# Reshaping a minibinder against RidA

Our target is RidA, a bacterial enamine deaminase. The site we will look at is made mostly of loops, with a short stretch of helix along one edge, and it mixes charged groups with nonpolar ones.

Here is the target: MEHSRQTVSSGSPLEPRIGFSRAVRKGAHVVVAGTAPIGDDGNTVGQDDVHAQTVRCLDVAESALKAAGASLQDVVRTRVMLTDVSRWREAAQAHGERFASVRPAATFVEVSRFIDPDWLVEVEIDAIVDQAGEP

And here is the starting design, a 94-residue minibinder: GEEVERILEELERKLDEVLEKAEEFKRNNPDFSPEVLEELERERQEIKREMFEHIFEAMEDPDLLDLAERLWDRVYEAARRFNRIKREIIRRNR

The two are predicted to dock like this:
Amino acid sequence: MEHSRQTVSSGSPLEPRIGFSRAVRKGAHVVVAGTAPIGDDGNTVGQDDVHAQTVRCLDVAESALKAAGASLQDVVRTRVMLTDVSRWREAAQAHGERFASVRPAATFVEVSRFIDPDWLVEVEIDAIVDQAGEP
Amino acid sequence: GEEVERILEELERKLDEVLEKAEEFKRNNPDFSPEVLEELERERQEIKREMFEHIFEAMEDPDLLDLAERLWDRVYEAARRFNRIKREIIRRNR
């Protein structure tokens, strides 16, 4: 009764196979899963382009936030994972363009690799919805 | 089982063919055509996407686990090789 749990699907067949959701909302909290730069056709957007891939990750994540009843204004945490952290400024430019006024707590970090070799970046997002926006 | 193994081996051959086309394009040093490189990239990505669908399925089968892990490594190696070829072609035509 206190807060229902809502999941948001991206339609990926991996969701039921390994048991994950694009986003989960419980009460005021929304978390968006690690989001890869996958286009509508299933191919990677922005080959060898960290900025373009970050933009795509953020576009997908923003759509998931909206489906969960949140917006960029509610974002409190971002984590930007890169396979080559020396390119962090390219990702940071895309991040800054999207979050200039919101200014979430951000992490930029290197990981060894992602599932798909063409993914240079993934983004995780946490949001907290103000009580006034709660249904 | 045997159907997934056959499919993956066929896709592996197709992936090798794309890499060979990219090498041939690089070797022949033709009039640069971004469209050819983009087409090869699109073809590689479609093969990769289809391979991953079957690789993940194969990883659930103990008899296919070694094949699936090997082919996952092949997808990684192919992407790295393709990216190297692409960078060399672009560098030559700047």
């Amino acid at each position: 009764m206190e807060h229902s749990r809502q999941t948001v699907s991206s339609g990926s067949p991996l969701e039921p196979r390994i048991g994950f959701s694009r986003a989960v909302r419980k009460g005021a909290h929304v978390v968006v899963a690690g989001t890869a730069p996958i286009g509508d056709d299933g191919n990677t957007v922005g080959q060898d382009d960290v900025h373009a891939q970050t933009v795509r990750c953020l576009d997908v994540a923003e759509s998931a936030l909206k489906a969960a009843g949140a917006s960029l204004q509610d974002v409190v945490r971002t984590r930007v994972m890169l396979t080559d952290v020396s390119r962090w400024r390219e990702a940071a430019q895309a991040h800054g363009e999207r979050f200039a006024s919101v200014r979430p707590a951000a992490t930029f970090v290197e990981v060894s690799r992602f599932i798909d070799p063409d993914w240079l970046v993934e983004v995780e997002i946490d949001a907290i919805v103000d009580q006034a926006g709660e249904p | 089982g045997e159907e997934v193994e056959r499919i993956l081996e066929e896709l592996e051959r197709k992936l090798d063919e794309v890499l060979e086309k990219a090498e041939e394009f690089k070797r022949n040093n033709p009039d640069f055509s971004p469209e050819v490189l983009e087409e090869l990239e699109r073809e590689r990505q479609e093969i990769k996407r289809e391979m991953f669908e079957h690789i993940f399925e194969a990883m659930e089968d103990p008899d296919l686990l070694d094949l699936a892990e090997r082919l996952w490594d092949r997808v990684y190696e192919a992407a790295r090789r393709f990216n190297r070829i692409k960078r060399e072609i672009i560098r030559r035509n700047r």

The binder meets the site with its second and third helices. Helix 2 runs from the target's N43 and Q47, past D116 and D118, to L14 and R17. Helix 3 lies along the target loop from R113 to P117.

All the structures and binding effects here come from computation, with no measurement at the bench. Each mutant carries a pair of binder substitutions and is compared with the baseline, the best design so far. Because the substitutions come together, any reason I offer is an inference.

## E60→F + Y76→M

E60→F + Y76→M is expected to weaken the complex. On helix 2, phenylalanine trades a salt bridge with the target's R17 for packing against R17 and I18. On helix 3, methionine still touches the target's R113 and P117 but lacks tyrosine's ring and its hydrogen bond to the F114 backbone. The binder's D73 also loses its salt bridge to R113, so the new packing may not cover the losses.

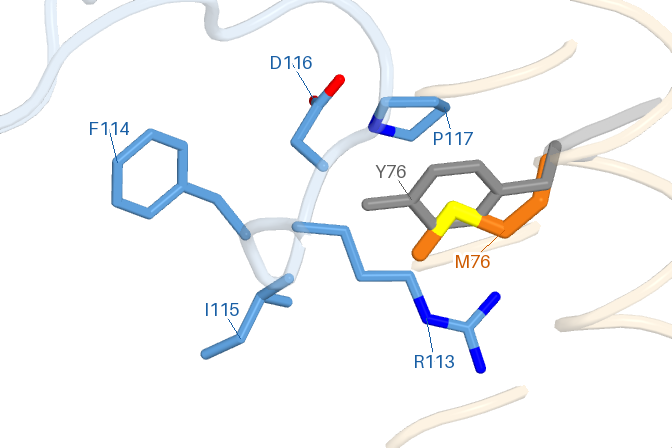
Y76→M, with the old side chain in gray, the new one in orange and target residues R113 to P117 in blue. In every panel, a dashed line is a polar contact in that particular model; only those that persist from model to model count as bonds in the text.

## K48→Y + Y76→S

When we model K48→Y + Y76→S, the complex is severely destabilized. No reliable pose emerges, so we can only reason from what is removed: lysine's salt bridges to the target's D116 and D118, and a ring covering R113 and P117. A neutral tyrosine and a tiny serine seem poor replacements.

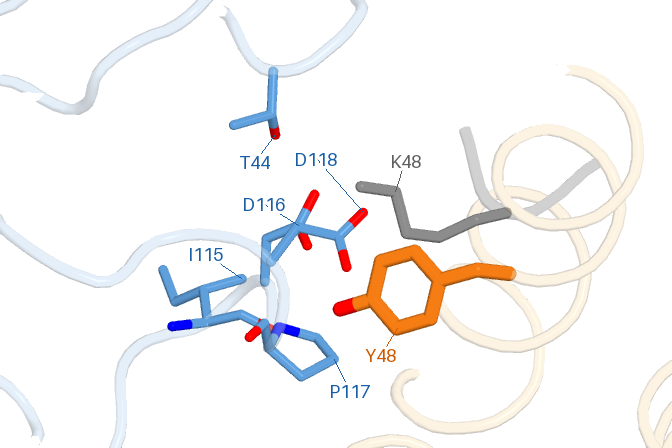
K48→Y, shown with the target's D116, P117 and D118.

## Q45→D + F52→Y

The predicted outcome of Q45→D + F52→Y is a large loss in target engagement. Both are on helix 2, where glutamine touches the target's N43 and hydrogen-bonds to the T44 backbone. Aspartate instead puts negative charge beside the target's D118, probably a repulsion. Tyrosine gains a hydrogen bond to the target's I115 backbone but gives up phenylalanine's packing across I115, D116 and P117.

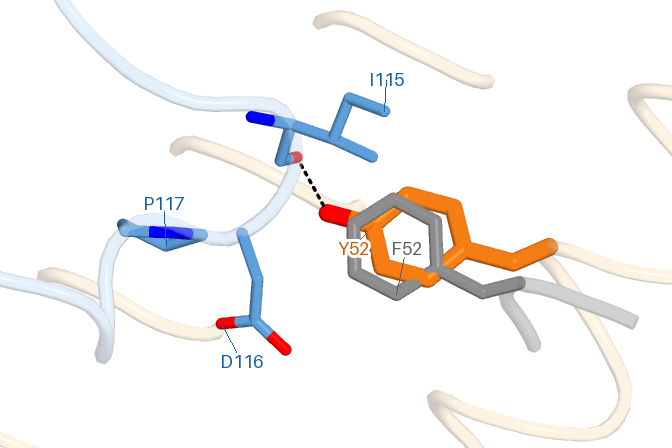
F52→Y beside the target's I115, D116 and P117.

## F52→M + Y76→F

By the prediction, F52→M + Y76→F appears to be about neutral. Methionine retains contact only with the target's I115. Phenylalanine at 76 drops the hydrogen bond to the target's F114 but adds I115 and D116 to its packing on R113 and P117. One helix may be making up for the other.

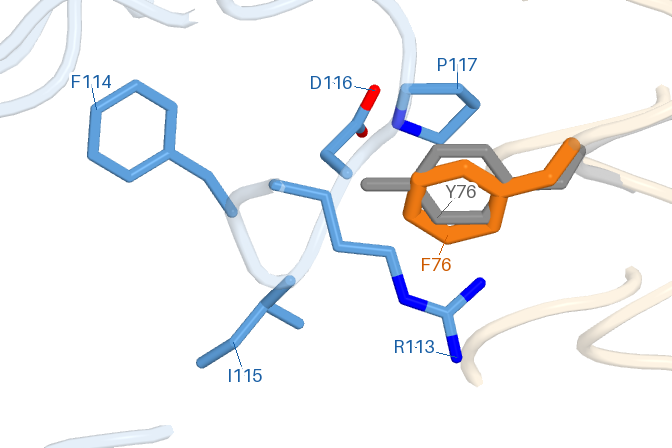
Y76→F along the target loop from R113 to P117.

## F56→L + K86→H

Consider F56→L + K86→H: predicted affinity falls below the baseline. The binder's F56 spans the target's L14 and I115, whereas the smaller leucine reaches only L14. On helix 3, histidine rests against the target's Q47, which lysine only grazes, but that apparently does not repay the lost nonpolar contact.

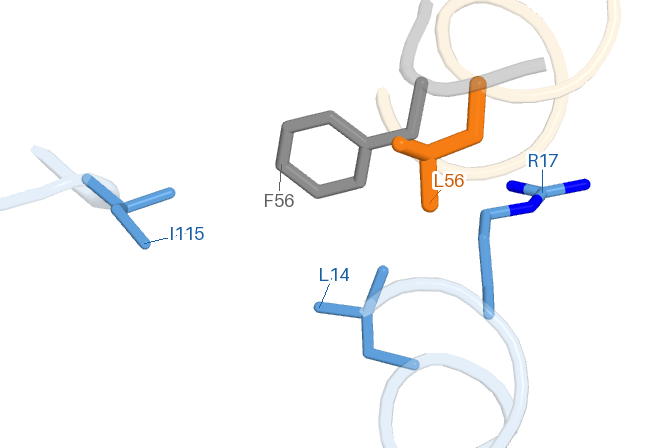
F56→L with the target's L14, R17 and I115.

## R49→A + A79→F

We expect R49→A + A79→F to loosen the complex. Arginine on helix 2 lies against the target's G42 and hydrogen-bonds to N43, while alanine makes no lasting contact. On helix 3, phenylalanine touches the target's P117 just as alanine does, so the added bulk finds no new partner.

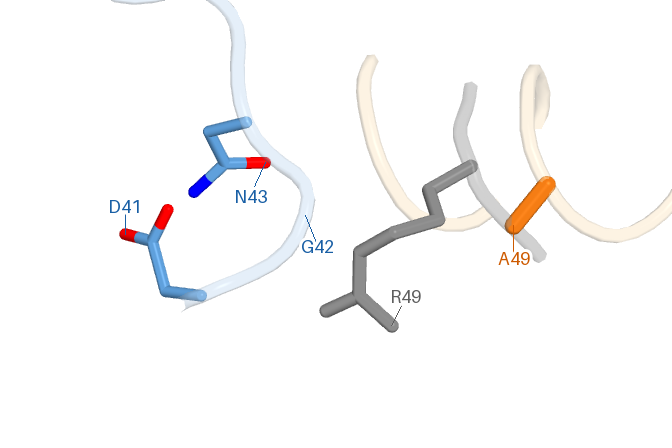
R49→A next to the target's D41, G42 and N43.

## R49→K + A79→P

With R49→K + A79→P, the modeled complex is strongly destabilized. Lysine keeps the hydrogen bond to the target's N43 and adds one to the D41 backbone, though it leaves G42. Proline touches the target's P117 and D118, but it cannot donate a backbone hydrogen bond and may distort helix 3. In keeping with that, the binder's W72 loses its hydrogen bond to the target's I115.

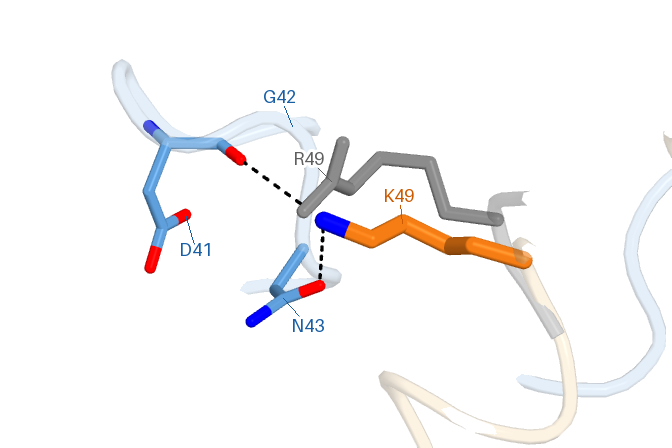
R49→K with target residues D41 to N43.

## E41→I + F56→M

For E41→I + F56→M, the computed outcome is a large loss. On helix 2, isoleucine keeps contact with the target's Q47 and removes a negative charge near D118, which sounds helpful. But methionine at 56, like leucine earlier, holds the target's L14 and lets go of I115, as does the binder's F52. That may contribute, though the contacts don't explain so steep a drop.

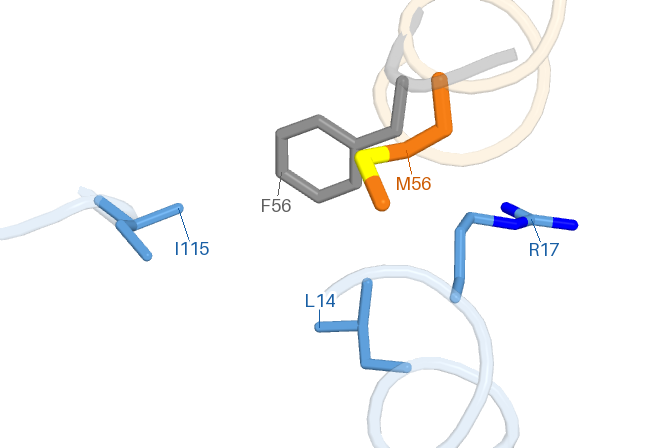
F56→M among the target's L14, R17 and I115.

## D73→E + N83→R

In the prediction, D73→E + N83→R appears to boost binding. On helix 3, glutamate preserves the salt bridge to the target's R113. Asparagine at 83 has no stable partner, but the long, positive arginine forms a salt bridge with the target's D48 and a hydrogen bond to the P117 backbone. The binder's K86 now pairs with D48 too. These links plausibly outweigh the binder's F52 slipping off I115, and both substitutions enter the baseline.

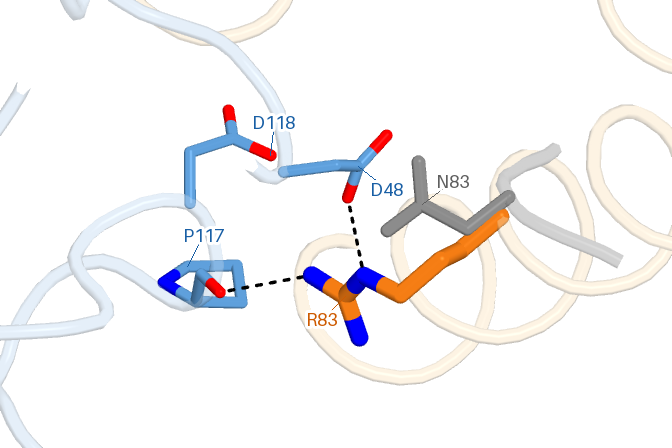
N83→R with the target's D48, P117 and D118.

## F52→L + F56→E

Take F52→L + F56→E: predicted affinity is lower than the baseline's. Leucine only brushes the target's D116, where phenylalanine covers D116 and P117. Glutamate gains a salt bridge to the target's R17 but abandons L14 and I115. An exposed ion pair seems a poor exchange for ring packing here.

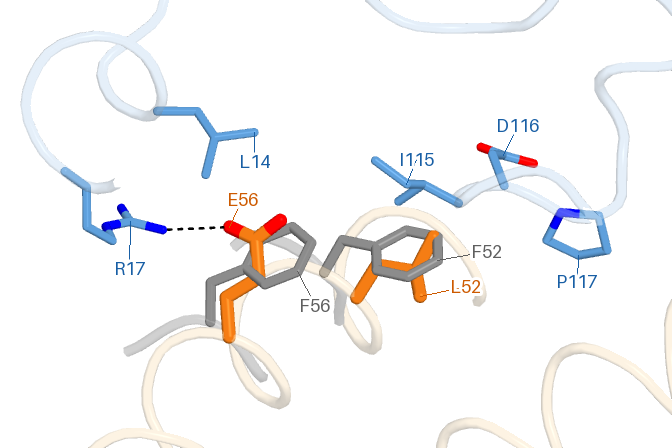
F52→L + F56→E with the target's L14, R17 and I115 to P117.

## F52→V + W72→F

F52→V + W72→F is expected to weaken the complex greatly. Valine appears too short to stay in touch with the target's D116 and P117. On helix 3, phenylalanine still sits against the target's I115, but it has no indole NH to donate tryptophan's hydrogen bond to that residue's backbone.

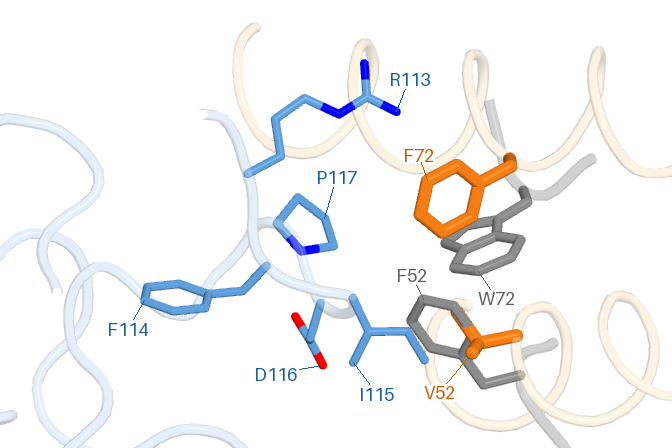
F52→V + W72→F beside target residues R113 to P117.

## K48→R + R49→N

When K48→R + R49→N is modeled, the complex is much less stable. Arginine keeps lysine's salt bridges to the target's D116 and D118. Asparagine keeps the hydrogen bond to the target's N43, losing contact with G42 and a positive charge beside an acidic surface. Such modest contact changes don't account for the size of the loss.

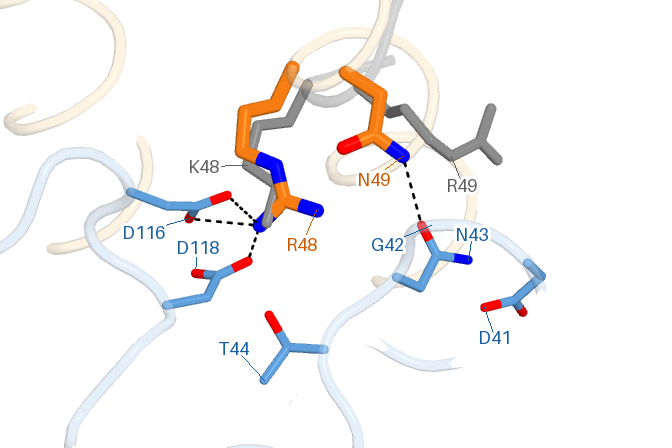
K48→R + R49→N with the target's G42, N43, D116 and D118.

## F52→L + A79→L

The predicted result of F52→L + A79→L is a loss of engagement. Leucine at 52 touches the target's D116 but misses P117, while leucine at 79 extends from P117 to D118. The binder's W72 loses its hydrogen bond to I115, and its F56 leaves L14, hinting that extra bulk at 79 shifts the fit.

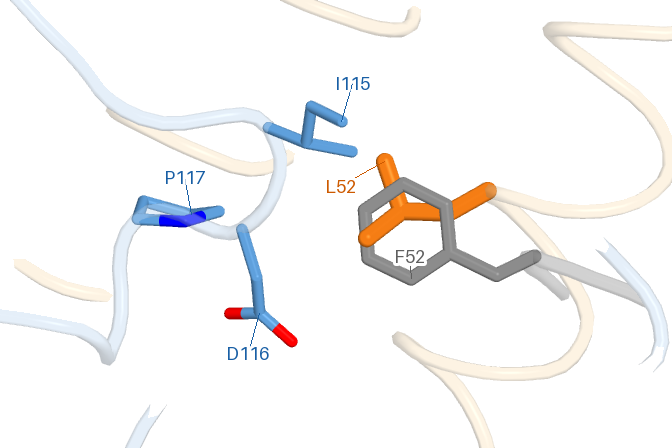
F52→L near the target's I115, D116 and P117.

## E60→D + A79→G

Computationally, E60→D + A79→G makes little difference to binding. The shorter aspartate still forms the salt bridge with the target's R17. Glycine scarcely meets the target's P117, suggesting that alanine's contact there is a minor one. The baseline stays as it is.

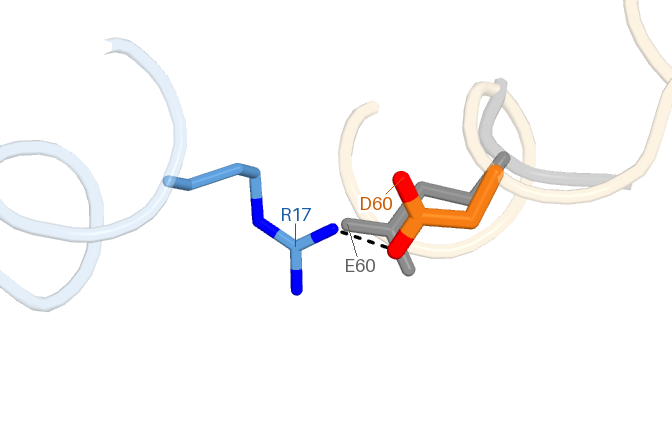
E60→D with the target's R17.

## E60→F + Y76→F

Consider E60→F + Y76→F: predicted affinity rises above the baseline. Phenylalanine at 60 lies against the target's R17 and I18, while the binder's E57 takes over the salt bridge to R17. Phenylalanine at 76 exchanges the hydrogen bond to the target's F114 for broader packing across R113, I115, D116 and P117.

We saw E60→F fare worse alongside methionine at 76, so a ring there may matter, although the baseline has also changed since then. Both substitutions are carried forward.

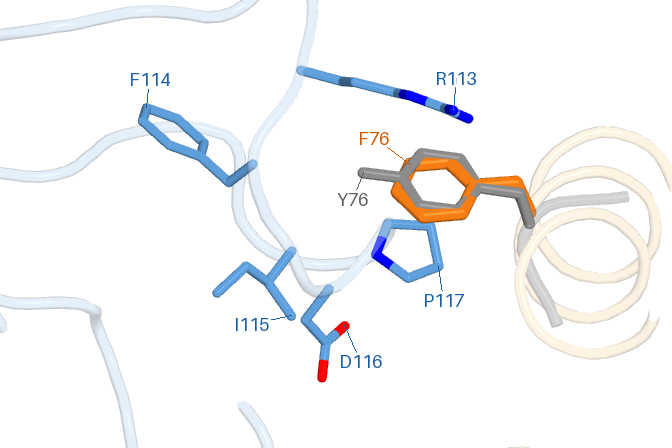
Y76→F with the target's R113, I115, D116 and P117.

## Q45→R + W72→E

We expect Q45→R + W72→E to weaken the complex. Arginine touches the target's Q47 and D118 but loses glutamine's hydrogen bonds to Q47 and the T44 backbone. Glutamate makes no persistent contact, forfeiting tryptophan's packing on the target's R113 and I115 and its backbone hydrogen bond. The binder's R83 also loses its salt bridge to D48.

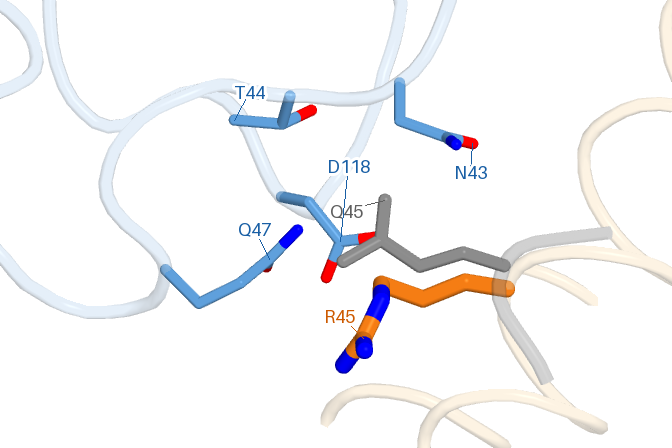
Q45→R with the target's N43, T44, Q47 and D118.

## F76→W + K86→F

Modeling F76→W + K86→F gives a destabilized complex. Tryptophan hydrogen-bonds to the target's I115 backbone, but its packing narrows to R113 and P117. Phenylalanine at 86 rests on the target's Q47 and cannot pair with D48. The binder's R83 loses that salt bridge too, and its R87 stepping in apparently falls short.

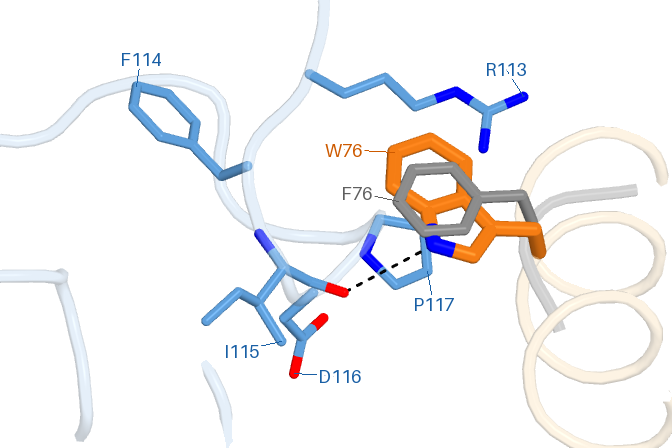
F76→W against target residues R113 to P117.

## What this target wants

The best design overall carries E60→F + D73→E + Y76→F + N83→R. It is predicted to bind better than the start, with a confidently modeled interface.

Here is its sequence: GEEVERILEELERKLDEVLEKAEEFKRNNPDFSPEVLEELERERQEIKREMFEHIFEAMFDPDLLDLAERLWERVFEAARRFRRIKREIIRRNR

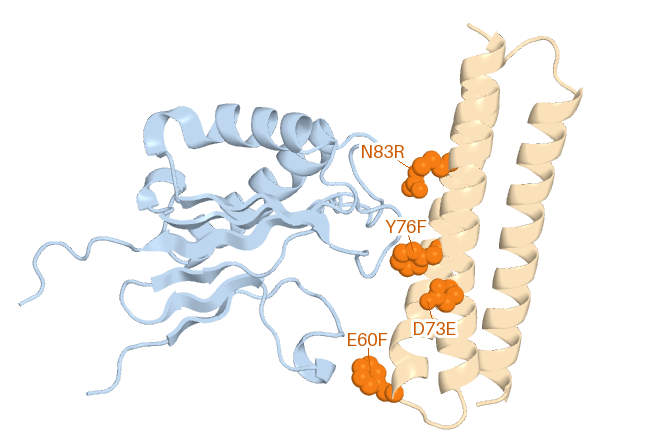
The whole final complex, with the target in pale blue, the binder in pale orange and side chains that differ from the start as orange spheres.

The predictions favor an aromatic core, with the binder's F52, W72 and F76 covering the target loop from R113 to P117. The binder's F56 spans L14 and I115, and its F60 covers R17 and I18. Tryptophan suits position 72 because it offers both packing and a backbone hydrogen bond.

Around that core, they favor complementary charge. The binder's R44 and K48 meet the target's D118, with K48 also reaching D116, and its R83 and K86 meet D48. The acidic E57 and E73 answer the target's R17 and R113. The binder's Q45 and R49 supply hydrogen bonds to the target loop from N43 to Q47.

As for what to avoid, mutants that shrink F56, replace W72 or R49, put an acid at 45, or place bulk or proline at 79 all fare worse in the models. So do those with leucine, valine or tyrosine at 52. No substitution is tested alone, so treat these as leads for experiment.